# Reading an antibody interface with a bacterial acyltransferase

The target is a bacterial acyltransferase, or possibly one domain of it. The site is made mostly of loops, with a mix of aromatic, polar and charged side chains.

Target sequence: MAIYGIGAYYQTDVSQDFINNNLVGTGWSINDAPEIHAYIRTLKVGDIVYIKSYSPSSPDIIVKGIGIIRDHIIISNSYVTCGRNVIWKNTEEIRVQKPSEKNNVRANTLYEEFHPDVQKFILNNI

Starting antibody Fv: VH: QVQLVQSGAEVKKPGASVKVSCKAFGYTFTLYLIHWVRQAPGQGLEWVGWINGLNGETRYAQKFQGRVTMTRDTSISTAYMELSRLRSDDTAVYYCARTNIYSPIGMDSWGQGTMVTVSS VL: DIQMTQSPSSVSASVGDRVTIACQASQYDEGRFNWYQQRPGKAPQLLIYKASSLHSGVPSRFSGSGSGTDFTLTINSLQPEDFATYYCQQAGRDSSTFGGGTKLEIK

Modelled complex:
Amino acid sequence: MAIYGIGAYYQTDVSQDFINNNLVGTGWSINDAPEIHAYIRTLKVGDIVYIKSYSPSSPDIIVKGIGIIRDHIIISNSYVTCGRNVIWKNTEEIRVQKPSEKNNVRANTLYEEFHPDVQKFILNNI
Amino acid sequence: QVQLVQSGAEVKKPGASVKVSCKAFGYTFTLYLIHWVRQAPGQGLEWVGWINGLNGETRYAQKFQGRVTMTRDTSISTAYMELSRLRSDDTAVYYCARTNIYSPIGMDSWGQGTMVTVSS
Amino acid sequence: DIQMTQSPSSVSASVGDRVTIACQASQYDEGRFNWYQQRPGKAPQLLIYKASSLHSGVPSRFSGSGSGTDFTLTINSLQPEDFATYYCQQAGRDSSTFGGGTKLEIK
Repeated sequence: MAIYGIGAYYQTDVSQDFINNNLVGTGWSINDAPEIHAYIRTLKVGDIVYIKSYSPSSPDIIVKGIGIIRDHIIISNSYVTCGRNVIWKNTEEIRVQKPSEKNNVRANTLYEEFHPDVQKFILNNI
Repeated sequence: QVQLVQSGAEVKKPGASVKVSCKAFGYTFTLYLIHWVRQAPGQGLEWVGWINGLNGETRYAQKFQGRVTMTRDTSISTAYMELSRLRSDDTAVYYCARTNIYSPIGMDSWGQGTMVTVSS
Repeated sequence: DIQMTQSPSSVSASVGDRVTIACQASQYDEGRFNWYQQRPGKAPQLLIYKASSLHSGVPSRFSGSGSGTDFTLTINSLQPEDFATYYCQQAGRDSSTFGGGTKLEIK
């Protein structure tokens, strides 16, 4: 079981669409975002995913949802080119102070969460 | 094939309003933003704002706050831009353009432009 | 409020030349930086998105590079159809800003 942070800010914030449709994913083509496609395809059933957001003017990571990867199905439809079904456990917007050494929240759309303070926060709020 | 078709040229007096339409063809309208971009004669491109084709959410450039209203009608895949209290420096070609919300590769299709002339 | 400084405002060049156009943004953005070509009397057309990715159908003589706040468009071996005005764009989360444009003229 691993924890992953996924961004939902494409042209606009689509986090509510992810929550309402019980999924996470991307609209980018595999050619435009091969790393995101690879991550989505390798997520395991039971892995934890959290929807993250970050503002340059805020010290916080904004968590917009915490859920669990439901199954092995890869979603491909007019909405997302590649996605996964999610069971949402907490959909309240909550905040955690971004650790000063963590610099991948803004730069990466999808990452495995290795920071112990963020892991603890996600696990305490699922 | 993707196409954005705009309404025809308009001539207006100062103080009037203008409403320009942009009808979309060949794609799922609700997956895209529609931007409005204007260009005064001999000048560069100026972003006016965008509207979300699905939910109608808007963003306007600060310069146009309070004078511009963008709307859309999903049943006919059409976006509208209304600019009020026109002045001579609003004379420009107004373009609509689209950006995919989930795959934002820029403004990848543009309308033909609508000339709006404001003169007394 | 992101401001774009595009230079030069015009350039004169010959067919076969290499031309470089620069843009500088006032603030960092997450790499949503685009380039457009506008031929006289026509709507703009997308050339490059995400700083360096060529839009479908754009010739390989066009290239984009840069990161952070400094970006360039390079045209290798100019062709007659490349004489146009070029615009950079920073596509922010809630707004968008174009550079002032670079008019590329035949020498």

Every structure and outcome here is a computer model's view of the interface, not a laboratory measurement. Numbering runs sequentially along each chain. Antibody residues are marked VH or VL, and all others belong to the target. Each design is built from and compared with the best so far, called the working design.

## Design 1

The changes are T to I at VH position 99, R to T at VL position 32 and D to H at VL position 94. VH T99 rests against target Q11, VL R32 hydrogen-bonds to the backbone of Y10, and VL D94 has no lasting contact.

Where these changes are made, predicted affinity slips, so the start remains the working design. No reliable pose emerges. Threonine may be too short to reach the Y10 backbone, but its effect cannot be separated from the others.

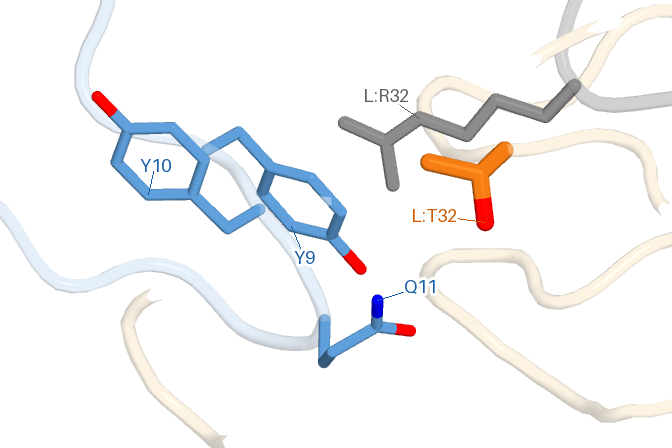
R to T at VL position 32 near target Y9, Y10 and Q11, with the old side chain gray, the new one orange and the target blue. Dashes in these pictures mark polar contacts in a single prediction; the text follows the consensus of the predictions, so the two can differ.

## Design 2

In VH, L goes to P at position 33 and P to I at position 104. The leucine touches target Q11 and T12, while the original proline nestles among Y10, Q11 and W28.

The predicted effect on binding is strongly negative, and both changes are dropped. The model cannot place this antibody with confidence. Proline restricts the backbone, so adding one and removing another could reshape two binding loops.

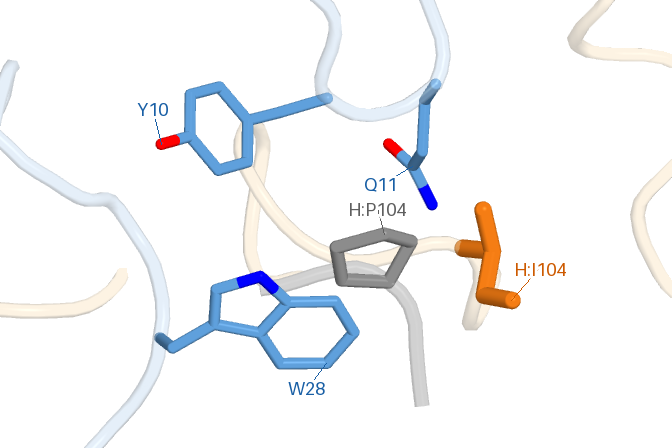
P to I at VH position 104, beside target Y10, Q11 and W28.

## Design 3

This design changes S to W at VH position 103 and I to E at VH position 105. Both original residues lie against target W28.

Predicted binding goes down sharply, and the working design stands. The pose is uncertain, though a charged glutamate beside W28 and the acidic D32 could be costly, as could the added bulk of tryptophan.

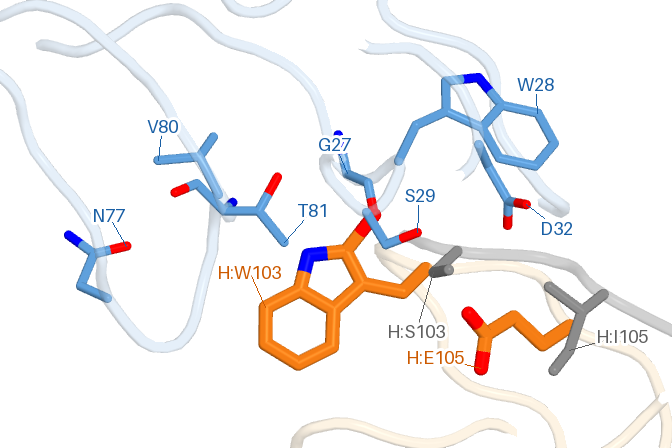
S to W at VH position 103 and I to E at VH position 105, near target G27, W28, S29 and D32.

## Design 4

In VL, R becomes F at position 32 and R becomes S at position 93. The first arginine hydrogen-bonds to the target's Y10 backbone, and the second leans on Y9.

With this pair, predicted affinity climbs, and both changes enter the working design. VL F32 packs against Y10, while VL S93 keeps the Y9 contact and adds a backbone hydrogen bond. VH S103 and VH I105 gain backbone bonds to Q11, although some contacts with T12, G27 and W28 disappear. A better fit along Y9 to Q11 may explain the gain.

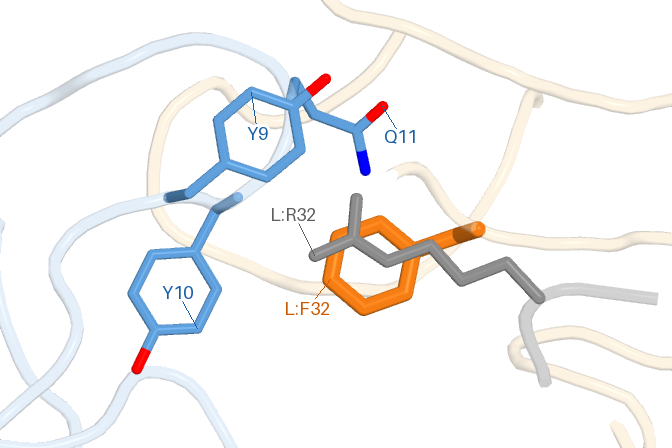
R to F at VL position 32, beside target Y9, Y10 and Q11.

## Design 5

The changes are L to H at VH position 33 and S to N at VH position 103. The leucine touches target Q11, and the serine's backbone hydrogen-bonds to it.

The effect on modelled binding is strongly negative, and neither is kept. There is no dependable pose to explain why, though both changes may disturb the fit around Q11.

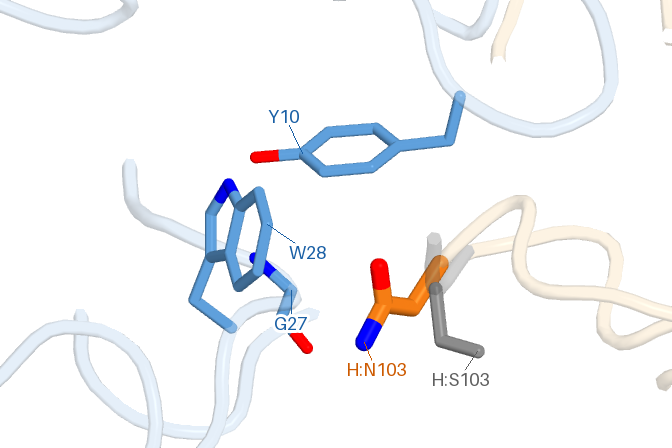
S to N at VH position 103, overlaid on the working design's pose near target Y10, G27 and W28.

## Design 6

Here I goes to G at VH position 101, P to A at VH position 104 and E to N at VL position 30. The isoleucine pairs backbone to backbone with target Q11, the proline contacts Y10 and W28, and the glutamate lies against R106.

Computed binding goes down steeply, and all three are discarded. The antibody's placement is unresolved. Glycine and alanine plausibly loosen CDR-H3, the third VH binding loop, while asparagine removes a charge that complements R106.

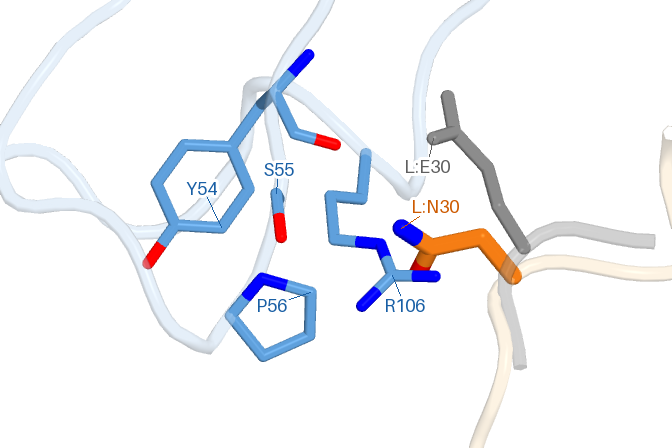
E to N at VL position 30, overlaid on the working design's pose near target Y54, S55, P56 and R106.

## Design 7

In VH, L changes to N at position 31 and S to F at position 103. The leucine touches target S78, and the serine makes a backbone bond to Q11.

Where these changes are made, predicted affinity is roughly preserved, and the working design stays. VH N31 only grazes S78, but VH F103 reaches G27 and the stretch from S78 to T81. Some hydrogen bonds to Q11 form as others break, so gains and losses may cancel.

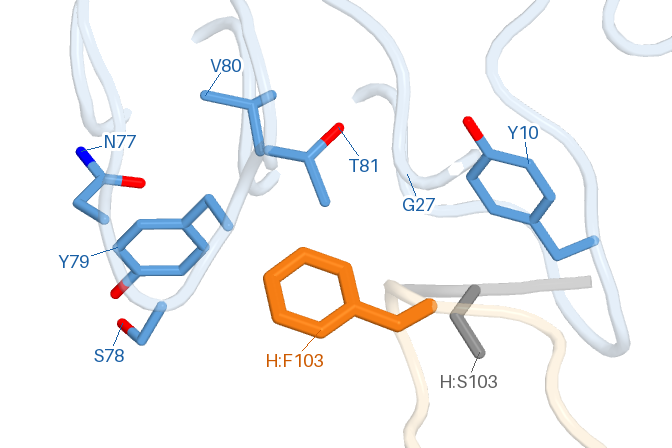
S to F at VH position 103, near target G27, S78, Y79, V80 and T81.

## Design 8

This design changes G to F at VL position 31 and S to Y at VL position 93. The glycine has no regular partner, while the serine touches and hydrogen-bonds to target Y9.

The expected effect on binding is strongly negative, so the pair is set aside. No trustworthy pose results. The rings may crowd the interface, or the loop may need glycine's flexibility.

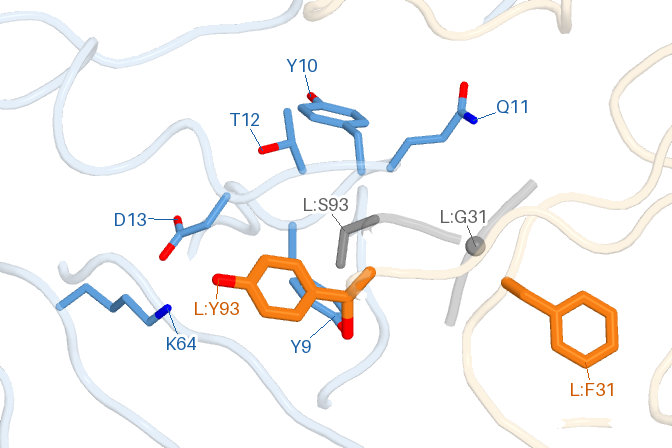
G to F at VL position 31 and S to Y at VL position 93, near target Y9 to D13 and K64.

## Design 9

The changes are N to S at VH position 100 and I to L at VH position 101. The asparagine brushes target Q11, and the isoleucine shares a backbone hydrogen bond with it.

Predicted binding goes down a long way, and neither change carries forward. Without a settled pose, the cause is unclear. Even conservative replacements may alter the loop shape that aligns with Q11.

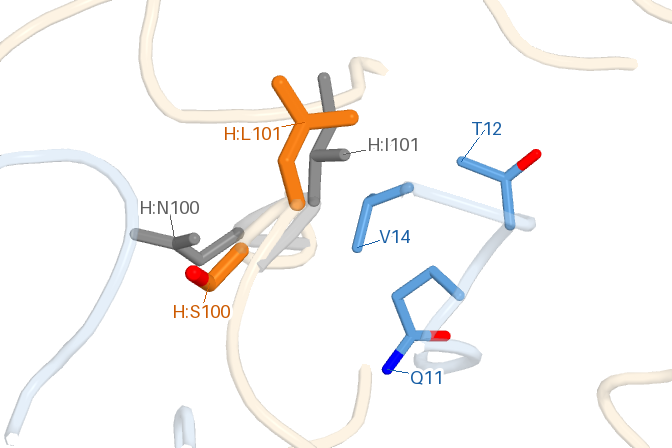
N to S at VH position 100 and I to L at VH position 101, beside target Q11, T12 and V14.

## Design 10

In VL, Y goes to R at position 49, G to V at position 92 and S to R at position 93. The tyrosine, a framework residue, hydrogen-bonds to target D32, the glycine makes no stable contact, and the serine bonds to Y9.

With these changes, modelled affinity slips, and the working design holds. The antibody shifts, leaving VL R49 skimming W28 and the other new residues just reaching Y10 and Q11. CDR-H3 loses backbone bonds to Q11, which, with the missing D32 bond, probably outweighs new bonds elsewhere.

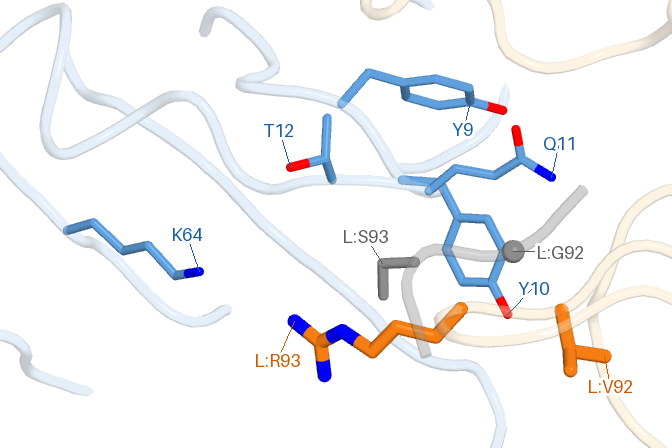
G to V at VL position 92 and S to R at VL position 93, near target Y9 to T12 and K64.

## Design 11

Here I becomes Y at VH position 105 and F becomes I at VL position 32. The original isoleucine bonds through its backbone to target Q11, and the phenylalanine rests on Y10.

The predicted effect on binding is positive, and both changes join the working design. VH Y105 keeps the Q11 bond, lies against W28 and hydrogen-bonds to S29 and D32. VL I32 makes only faint contact, while VH T99 gains a bond to Q11 and VL D29 one to R106. Tyrosine's ring and hydroxyl seem suited to this aromatic and polar patch, although that change is not tested alone.

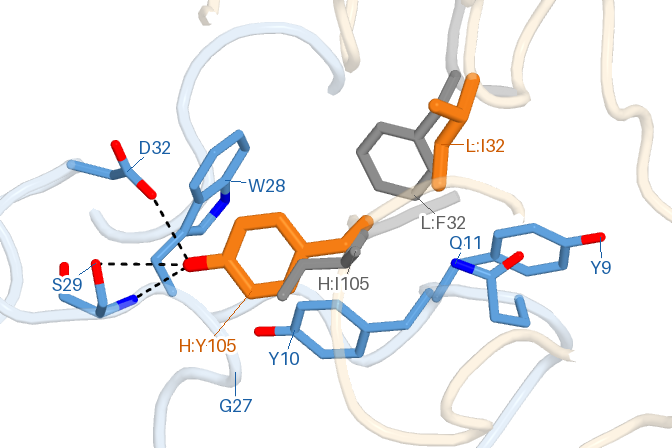
I to Y at VH position 105 and F to I at VL position 32, near target Y10, Q11, W28, S29 and D32.

## Design 12

The changes are L to K at VH position 54, Y to I at VH position 105 and S to R at VL position 93. The leucine has no steady partner, the tyrosine engages target Q11, W28, S29 and D32, and the serine holds Y9.

Predicted binding more or less stays put, as does the working design. In a shifted pose, VH K54 forms a salt bridge with D17 and a hydrogen bond with Y79, and VL R93 touches Y9 and bonds to S53. VH I105 loses hold of the target, which probably offsets these gains.

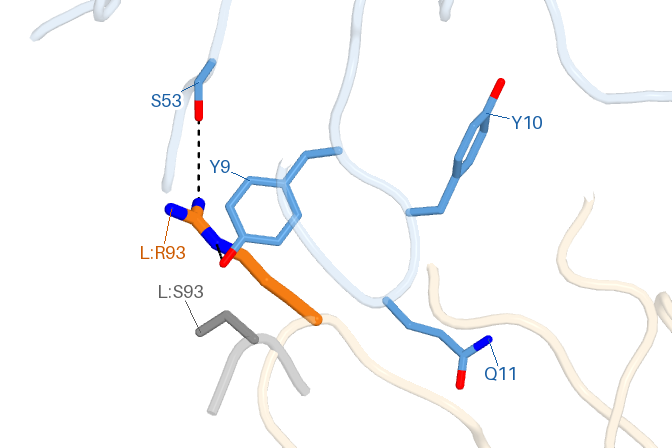
S to R at VL position 93, near target Y9, Y10, Q11 and S53.

## Design 13

In VL, D changes to W at position 29 and S to L at position 93. Their backbones hydrogen-bond to target R106 and Y9, respectively.

Where this pair is introduced, predicted affinity falls steeply, and it is not kept. VL W29 scarcely meets R106, and VL L93 touches Y9 without the hydrogen bond. CDR-H3 also loses backbone bonds to Q11, suggesting that added packing elsewhere cannot replace this polar network.

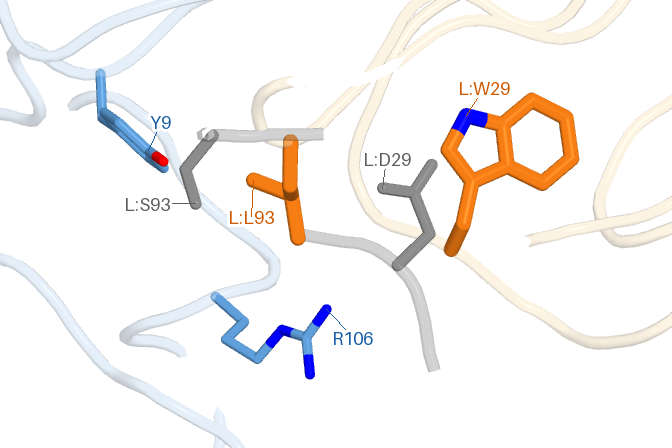
D to W at VL position 29 and S to L at VL position 93, beside target Y9 and R106.

## Design 14

This design changes L to K at VH position 54, I to R at VL position 32 and S to R at VL position 93. The leucine lacks a consistent contact, the isoleucine grazes target Y10 and Q11, and the serine touches and bonds to Y9.

The effect on computed binding is positive, making this the working design. VH K54 forms a salt bridge with D17, VL R32 bonds to the Y10 backbone, and VL R93 preserves the Y9 contacts. Some R106 contacts are lost. Unlike in design 12, the salt bridge comes with VH Y105 and VL R32 in place, which may let their benefits add up.

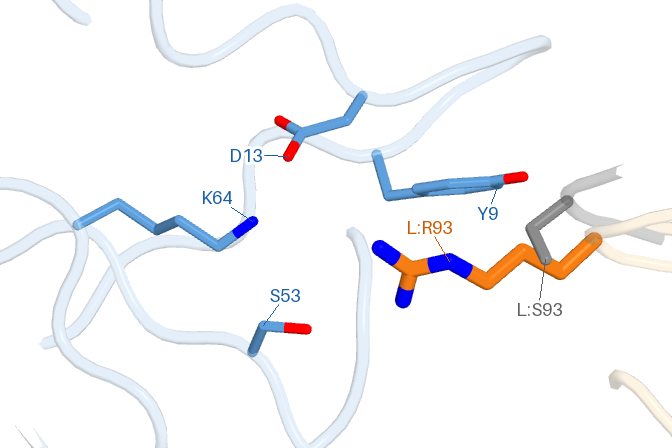
S to R at VL position 93, near target Y9, D13, S53 and K64.

## What the predictions favor

Design 14 is the best overall, with predicted binding far better than the start's.

Its sequence: VH: QVQLVQSGAEVKKPGASVKVSCKAFGYTFTLYLIHWVRQAPGQGLEWVGWINGKNGETRYAQKFQGRVTMTRDTSISTAYMELSRLRSDDTAVYYCARTNIYSPYGMDSWGQGTMVTVSS VL: DIQMTQSPSSVSASVGDRVTIACQASQYDEGRFNWYQQRPGKAPQLLIYKASSLHSGVPSRFSGSGSGTDFTLTINSLQPEDFATYYCQQAGRDSSTFGGGTKLEIK

Both VL arginines have returned, so the net gain belongs jointly to L to K at VH position 54 and I to Y at VH position 105.

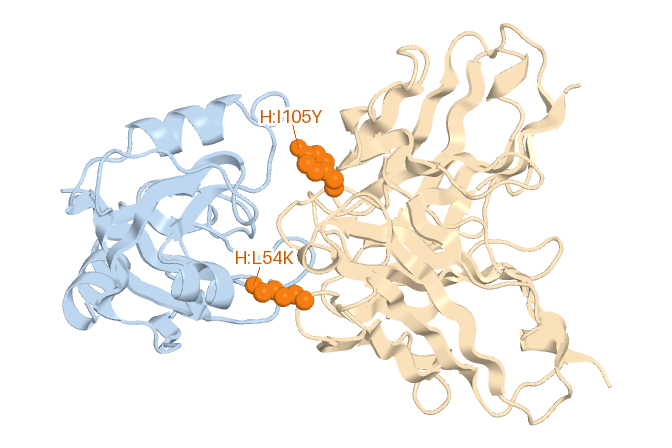
The whole complex, with the target pale blue, the antibody pale orange and the side chains that differ from the start as orange spheres.

The predictions favor a CDR-H3 whose backbone hydrogen-bonds to target Q11, with VH P104 against Y10 and W28 and the aromatic VH Y102 against V14, D17 and Y79. Around that core, they favor a hydrogen-bonding ring at VH position 105 for W28, S29 and D32, together with a positive charge at VH position 54 for D17. VL Y49 supports the D32 patch, and the acidic VL E30 complements R106. VL position 32 accepts several side chains, with arginine reaching the Y10 backbone, and VL position 93 accommodates serine or arginine beside Y9.

The warnings all come from combined changes. The predictions disfavor designs that replace VH L33, VH I101, VH P104 or VL Y49, put an acid at VH position 105, or load VL positions 29, 31 and 93 with bulky, hydrophobic side chains.